A binder for this site must satisfy the backbone hydrogen-bonding groups along the edge of a β-strand while covering the hydrophobic side chains beside it and accommodating nearby charges. The target is the POTRA domain of the cell division protein DivIB from Bacillus selenitireducens, and the binder is a nanobody.

Target sequence: STVGHVDVYGTDMVDEKWVVESSGLTDGVSMWSYPFHEAVEELMEHPVIVSVEAERNWPRSITLYVDEY

Starting nanobody: QVQLQESGGGLVQAGGSLRLSCTTSGFTFSNDVLSWFRQAPGEEREFVGEIEWGGGETRYADSVKGRFTISRDNAKNTFYLQMNSLKTEDTAVYYCARQPSVLTVTRDNPAPDPWGQGTQVTVSS

The two are predicted to dock like this:
Amino acid sequence: STVGHVDVYGTDMVDEKWVVESSGLTDGVSMWSYPFHEAVEELMEHPVIVSVEAERNWPRSITLYVDEY
Amino acid sequence: QVQLQESGGGLVQAGGSLRLSCTTSGFTFSNDVLSWFRQAPGEEREFVGEIEWGGGETRYADSVKGRFTISRDNAKNTFYLQMNSLKTEDTAVYYCARQPSVLTVTRDNPAPDPWGQGTQVTVSS
């Protein structure tokens, strides 16, 4: 299975599109093998972001919960 | 914390077989994905195969399909890479990695490095 869409919650100051692009969790990426740690670490480089939680929502979606300052 | 420990590497003649083990510490949820990667000297780390923990569905790189098999033992928190018909090109350090279904990172609790020290597999001609 590949990722069908990415849901993002909690963004206000950070652009949601930036979150999806920077995480690398785009269409065509495997729901099985994509390493969440790389995606989450990339997002944590943004200075406004306090925490990120990534969740696989089978069959084809990924959810990102972003907490900002 | 989940930690992974690879074992079972060694020297084997081409055409031979070897089974690697990856033992997890802590709890592994059914929709976690466990993966094998390998890295030869001077090369980038290469995906080998993976297993969905609960359902046991597997997926393999084309270079190893038909020769390698991944399985799991839930009671031992261990998953395996059975390598058959080994070739000298399979020589590498093999790593296991856990892809959790949910990962939370904060400033105080950064994600741990998913890679261990690996286990060396050397295939002689």

All structures and outcomes are computed rather than measured, with each effect derived by comparing predicted interfaces. Numbering is sequential along each chain, and residues belong to the nanobody unless assigned to the target. Initially, CDR3 pairs with the target strand and rests against the adjacent helix, while CDR1 and CDR2 meet target Trp32. Each design is made from the best so far, called the baseline.

## Design 1: Ser101Gly

Ser101 in CDR3 forms a backbone-to-backbone hydrogen bond with target Arg56. Relative to the starting baseline, Ser101Gly is predicted to favor complex formation, and it is kept. The bond persists, Asn31 gains a hydrogen bond to the backbone of target Arg56, and Val33 reaches target Arg56 and Trp58. Removing the side chain may let CDR1 settle closer.

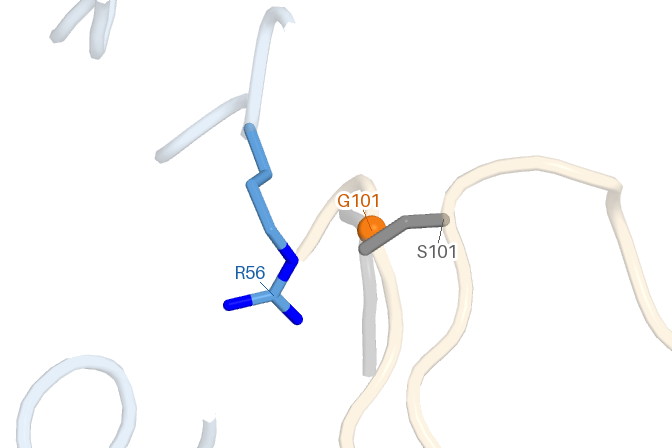
Ser101Gly beside target Arg56, with the old side chain gray, the new residue orange and target residues blue. Throughout, dashed lines are the polar contacts of just the one model drawn; a bond that most other predictions lack is treated as absent in the text.

## Design 2: Glu52Lys/Glu57Lys/Arg107Tyr

In CDR2, Glu52 touches target Trp32 and Trp58, and Glu57 touches target Trp32. Arg107 in CDR3 hydrogen-bonds to the backbone of target Met44, His46 and Ile49. In the models, these edits appear to compromise binding severely and are dropped. No reliable complex emerges. Tyrosine probably cannot reproduce arginine's bonds, although the charge reversals may also contribute.

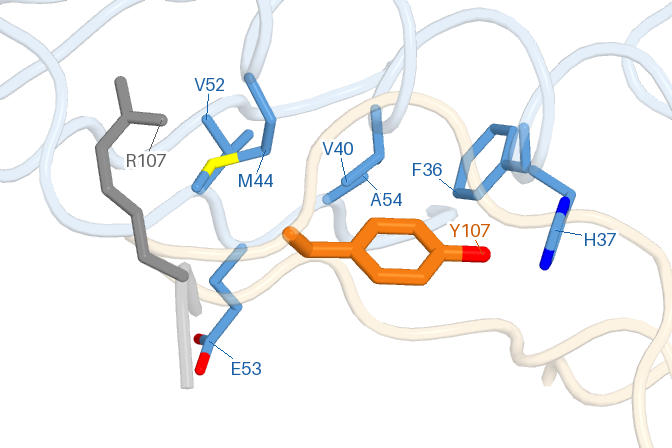
Arg107Tyr, superposed on the baseline, with target Val40, Met44 and Val52.

## Design 3: Asn31Trp/Arg107Trp

Asn31 in CDR1 bonds to target Arg56, while Arg107 engages the end of the target helix. The variant's predicted affinity decreases sharply, so the baseline stands. Its placement is uncertain, but either bulky indole could sacrifice polar contacts and crowd the interface.

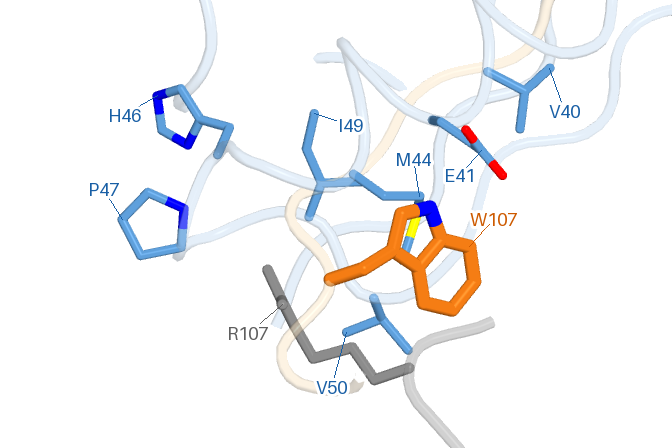
Arg107Trp, superposed on the baseline, with target Met44, His46 and Ile49.

## Design 4: Arg59Phe/Gly101Arg/Thr104Gln

Arg59 in CDR2 lies against target Trp32. In CDR3, Gly101 pairs with target Arg56 and Thr104 hydrogen-bonds to target Glu53. Relative to the baseline, the combination is predicted to disfavor complex formation and is discarded. The binding geometry is unresolved. Arginine may overfill position 101, but its effect is not isolated.

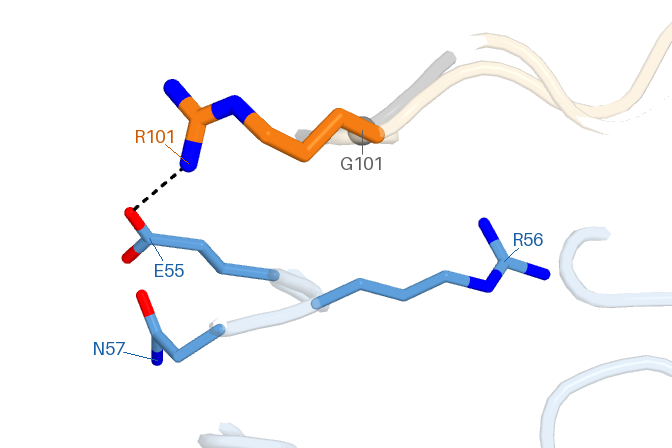
Gly101Arg beside target Glu55, Arg56 and Asn57.

## Design 5: Gln99Glu

Gln99 in CDR3 touches target Tyr34 and bonds through its backbone to target Arg56. The edit appears neutral for modelled binding and is not adopted. Glu99 keeps the bond and adds a salt bridge to target Arg56, but loses the tyrosine contact. That loss and the cost of desolvating a charge may offset the gain.

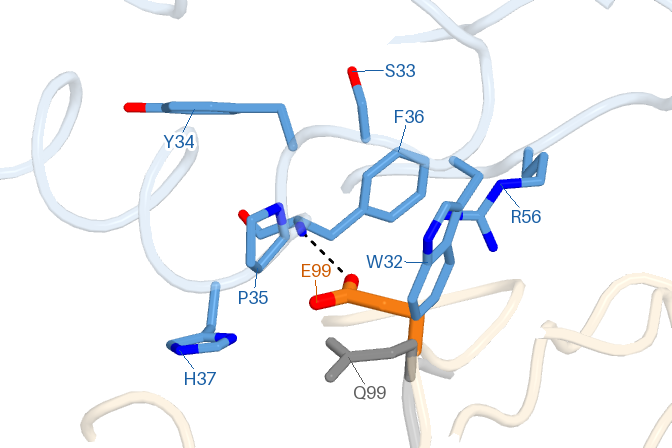
Gln99Glu with target Tyr34, His37 and Arg56.

## Design 6: Arg59Trp

Arg59, which rests on target Trp32, is now edited alone. The Arg59Trp variant's predicted affinity decreases, and arginine stays. No dependable structure shows why, but a flexible, polar-tipped side chain may fit beside the target's indole better than a rigid ring.

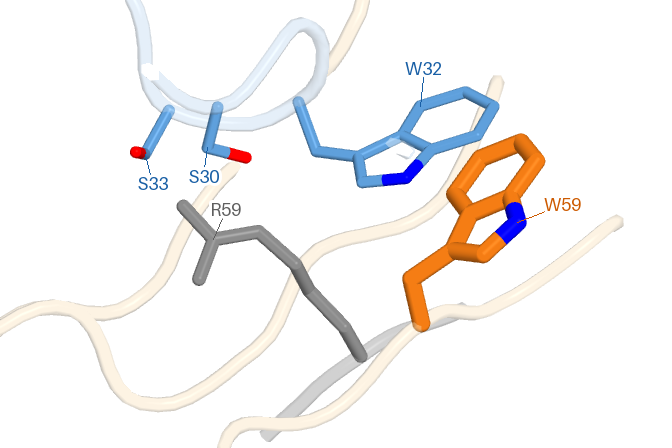
Arg59Trp near target Ser30, Trp32 and Ser33.

## Design 7: Arg59Met/Leu103Gln/Ala111Leu

Arg59 contacts target Trp32. In CDR3, Leu103 nestles among target Phe36, His37 and Val40, and Ala111 grazes target His37. Compared with the baseline, these edits are expected to disfavor complex formation and are dropped. The new contacts cannot be assigned. A polar amide on the hydrophobic patch is one plausible cause.

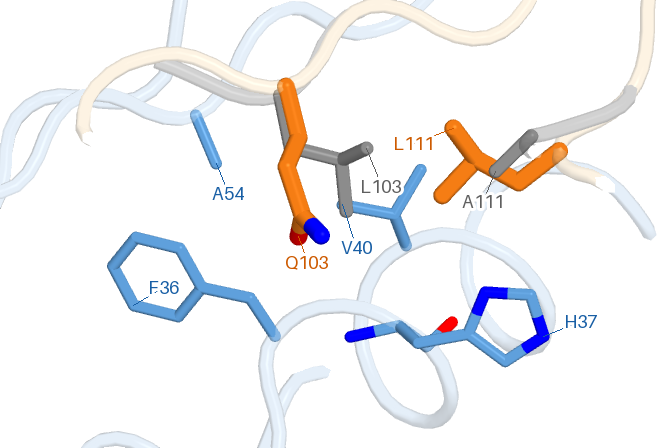
Leu103Gln/Ala111Leu with target Phe36, His37, Val40 and Ala54.

## Design 8: Glu52Gln/Thr104Arg/Thr106Asp

Glu52 contacts target Trp32 and Trp58, Thr104 bonds to target Glu53, and Thr106 in CDR3 touches target Ser51. Together, the edits appear to boost predicted binding and enter the baseline. Gln52 and Asp106 keep the same partners, while Arg104 lies against target Glu53 and hydrogen-bonds to target Ser51. The Asn31 backbone gains a bond to target Trp58, whereas target Arg56 loses its Val33 contact and Gln99 bond. Less negative charge may suit this acidic target, though no single edit can be credited.

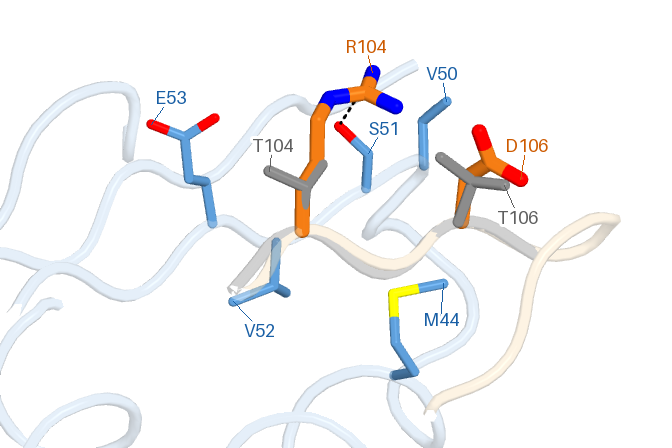
Thr104Arg/Thr106Asp along target Ser51, Val52 and Glu53.

## Design 9: Glu50Lys/Arg104Lys

Glu50 in CDR2 touches target Trp32, and Arg104 spans target Ser51 and Glu53. The variant's predicted affinity is roughly maintained, leaving the baseline unchanged. Lys50 adds a hydrogen bond to the backbone of target Trp32, and Arg107 bonds to target Tyr69. However, Lys104 lacks the bond to target Ser51, and Val105 leaves target Met44. Gains and losses may cancel.

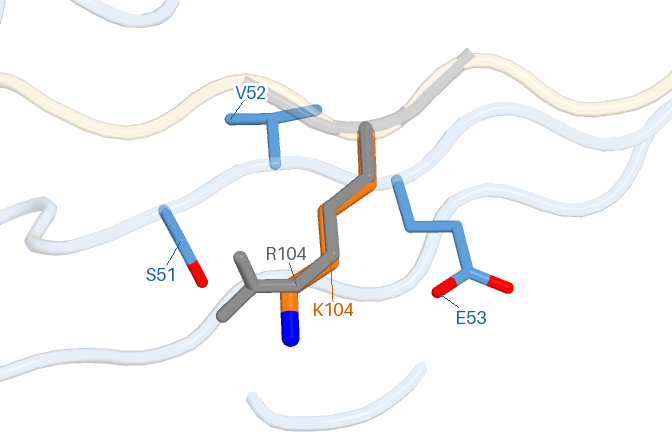
Arg104Lys beside target Ser51, Val52 and Glu53.

## Design 10: Pro100Phe

Pro100 in CDR3 touches target His37 and bonds through its backbone to target Arg56. Relative to the baseline, Pro100Phe is predicted to favor complex formation and is carried forward. Phe100 keeps the bond but not the histidine contact, and Ala111 now meets target Glu41. The ring has no steady partner to explain the gain, so release of proline's backbone constraint may be responsible.

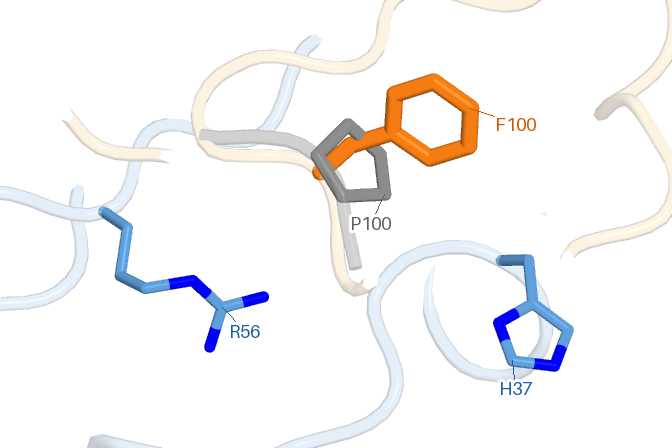
Pro100Phe with target His37 and Arg56.

## Design 11: Glu50Phe

Glu50 is among the CDR2 residues surrounding target Trp32. Glu50Phe appears to compromise modelled binding greatly and is rejected. The nanobody cannot be placed with confidence. Because lysine is tolerated here in Design 9, the difficulty is more likely ring bulk or lost polarity than loss of the negative charge.

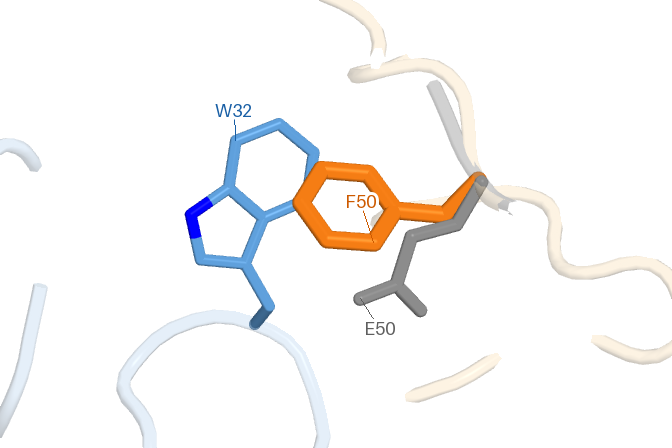
Glu50Phe, superposed on the baseline, beside target Trp32.

## Design 12: Asn31Asp/Arg104Lys/Pro110Asp

Asn31 bonds to target Arg56 and Trp58, Arg104 bonds to target Ser51, and Pro110 in CDR3 has no consistent target partner. The variant's computed affinity decreases markedly, and it is discarded. Neither aspartate holds a target contact, and Lys104 retains only target Glu53, although the Pro112 backbone gains a bond to target His37. Given that Design 9 tolerates Lys104, the lost CDR1 bonds or added negative charge are likelier causes.

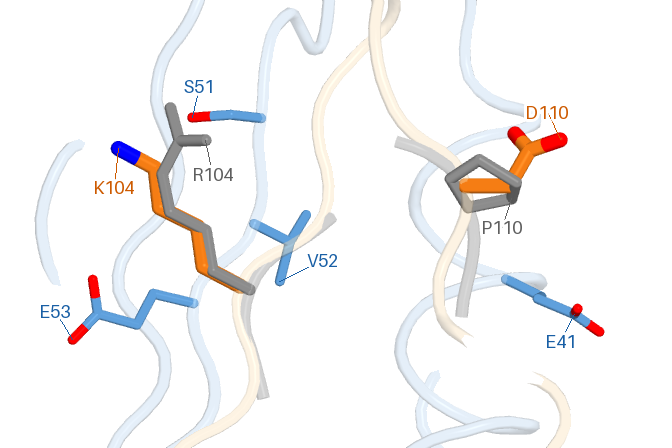
Arg104Lys/Pro110Asp with target Glu41, Ser51 and Glu53.

## Design 13: Gly55Ser/Val102Tyr

Gly55 in CDR2 makes no lasting target contact, while Val102 in CDR3 lies over target Glu53 and Glu55. Against the baseline, the pair is predicted to favor complex formation, and both edits are kept. Tyr102 hydrogen-bonds to target Glu53 and Phe100 reaches target Phe36, while Arg104 loses its bond to target Ser51. Ser55 remains unengaged, so the tyrosine is the likelier contributor, though it is not tested alone.

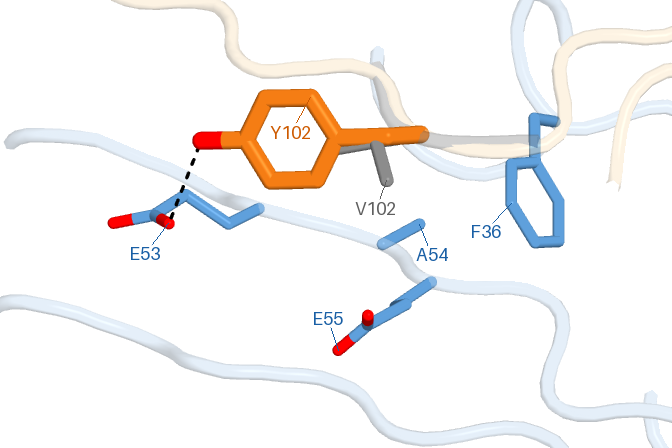
Val102Tyr with target Phe36, Glu53 and Glu55.

## Design 14: Val33Leu

Val33 in CDR1 sits against target Trp32 and Trp58. In the models, Val33Leu appears to compromise binding severely, so valine stays. Leu33 also reaches target Arg56, Tyr102 meets target Glu55, and Gln52 and Pro112 bond to target Trp58 and His37, respectively, while Phe100 loses target Phe36. These mostly added contacts do not explain the decline. The longer side chain may displace neighboring loops.

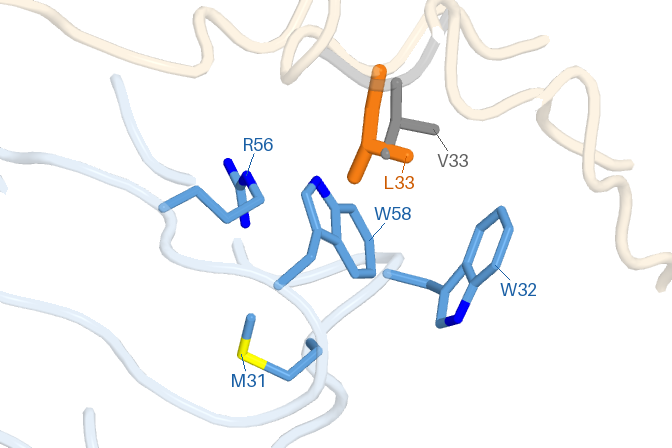
Val33Leu among target Trp32, Arg56 and Trp58.

## Design 15: Gln99Ser/Tyr102Phe/Arg107Val

Gln99 brushes target residues 32 to 35, His37 and Arg56. Tyr102 bonds to target Glu53, and Arg107 to the target backbone at the helix end. The variant's predicted affinity decreases steeply, and it is set aside. No trustworthy arrangement results. Loss of the hydroxyl and guanidinium hydrogen-bond donors is a plausible reason.

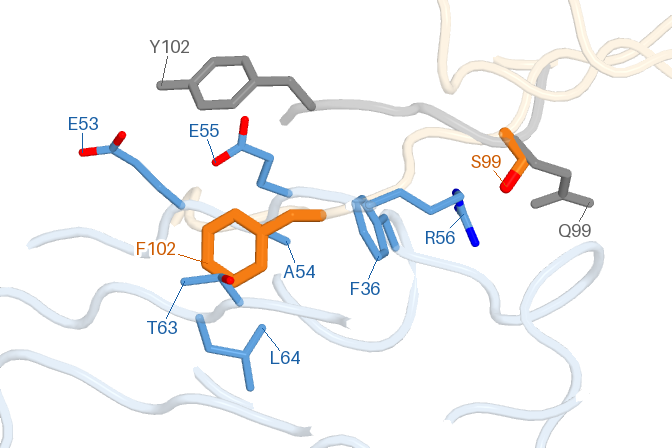
Gln99Ser/Tyr102Phe, superposed on the baseline, with target Phe36, Glu53 and Arg56.

## Design 16: Pro114Gly

Pro114, near the end of CDR3, rests against target His37. Relative to the baseline, Pro114Gly is predicted to strongly disfavor complex formation and is dropped. The complex is poorly defined. Glycine removes the contacting ring and probably loosens the base of the loop.

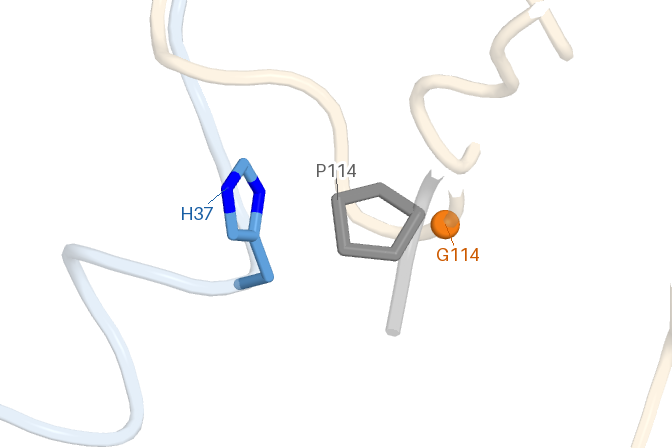
Pro114Gly, superposed on the baseline, beside target His37.

## Design 17: Gln52Glu/Leu103Ile

Gln52 touches target Trp32 and Trp58, while Leu103 covers target Phe36, His37 and Val40. The edits appear to compromise predicted binding heavily and are not retained. Ile103 keeps its backbone bond to target Ala54 but loses target His37. Glu52 gains a bond to target Trp58 as Asn31 loses its own, and Phe100 leaves target Phe36. Isoleucine's branching near the backbone, the restored negative charge, or both may be responsible.

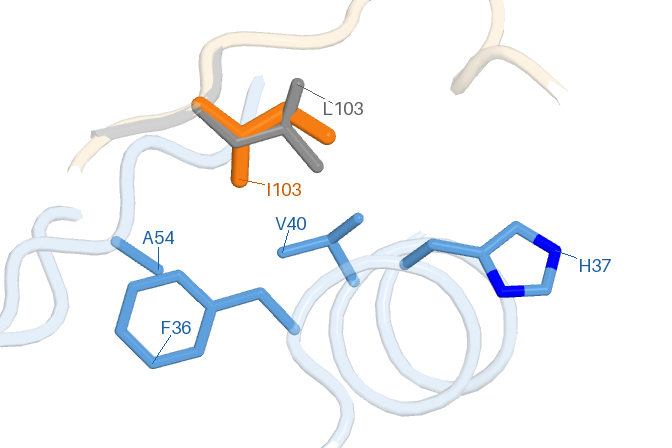
Leu103Ile with target Phe36, His37, Val40 and Ala54.

## What the predictions favor

Design 13 is the best overall and is predicted to bind far better than the starting nanobody. It carries Glu52Gln/Gly55Ser/Pro100Phe/Ser101Gly/Val102Tyr/Thr104Arg/Thr106Asp.

Final sequence: QVQLQESGGGLVQAGGSLRLSCTTSGFTFSNDVLSWFRQAPGEEREFVGEIQWGSGETRYADSVKGRFTISRDNAKNTFYLQMNSLKTEDTAVYYCARQFGYLRVDRDNPAPDPWGQGTQVTVSS

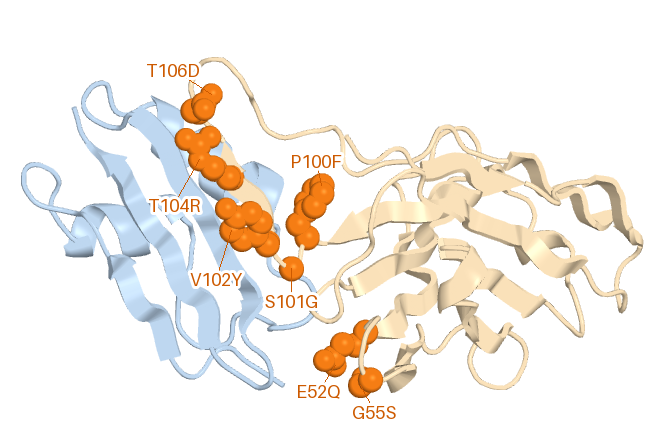
The final complex, with the target pale blue, the nanobody pale orange and side chains that differ from the start as orange spheres.

The predictions favor a CDR3 whose backbone at Gly101, Leu103 and Val105 pairs with target Arg56, Ala54 and Val52. Hydrophobic Leu103, Val105 and Pro114 cover the target helix, and Arg107 donates hydrogen bonds at its end. Single edits support glycine at 101 and phenylalanine at 100, whereas Gln52, Tyr102, Arg104 and Asp106 are supported only in combination. Around target Trp32 and Trp58, the models prefer compact Val33, hydrogen-bonding Asn31 and flexible polar side chains at 50, 52 and 59.

They argue against aromatic rings at 50 or 59, leucine at 33 and glycine at 114. Replacing Leu103 or Arg107 also looks risky, although that evidence comes only from combined edits. An added salt bridge or extra contacts do not by themselves ensure better predicted binding.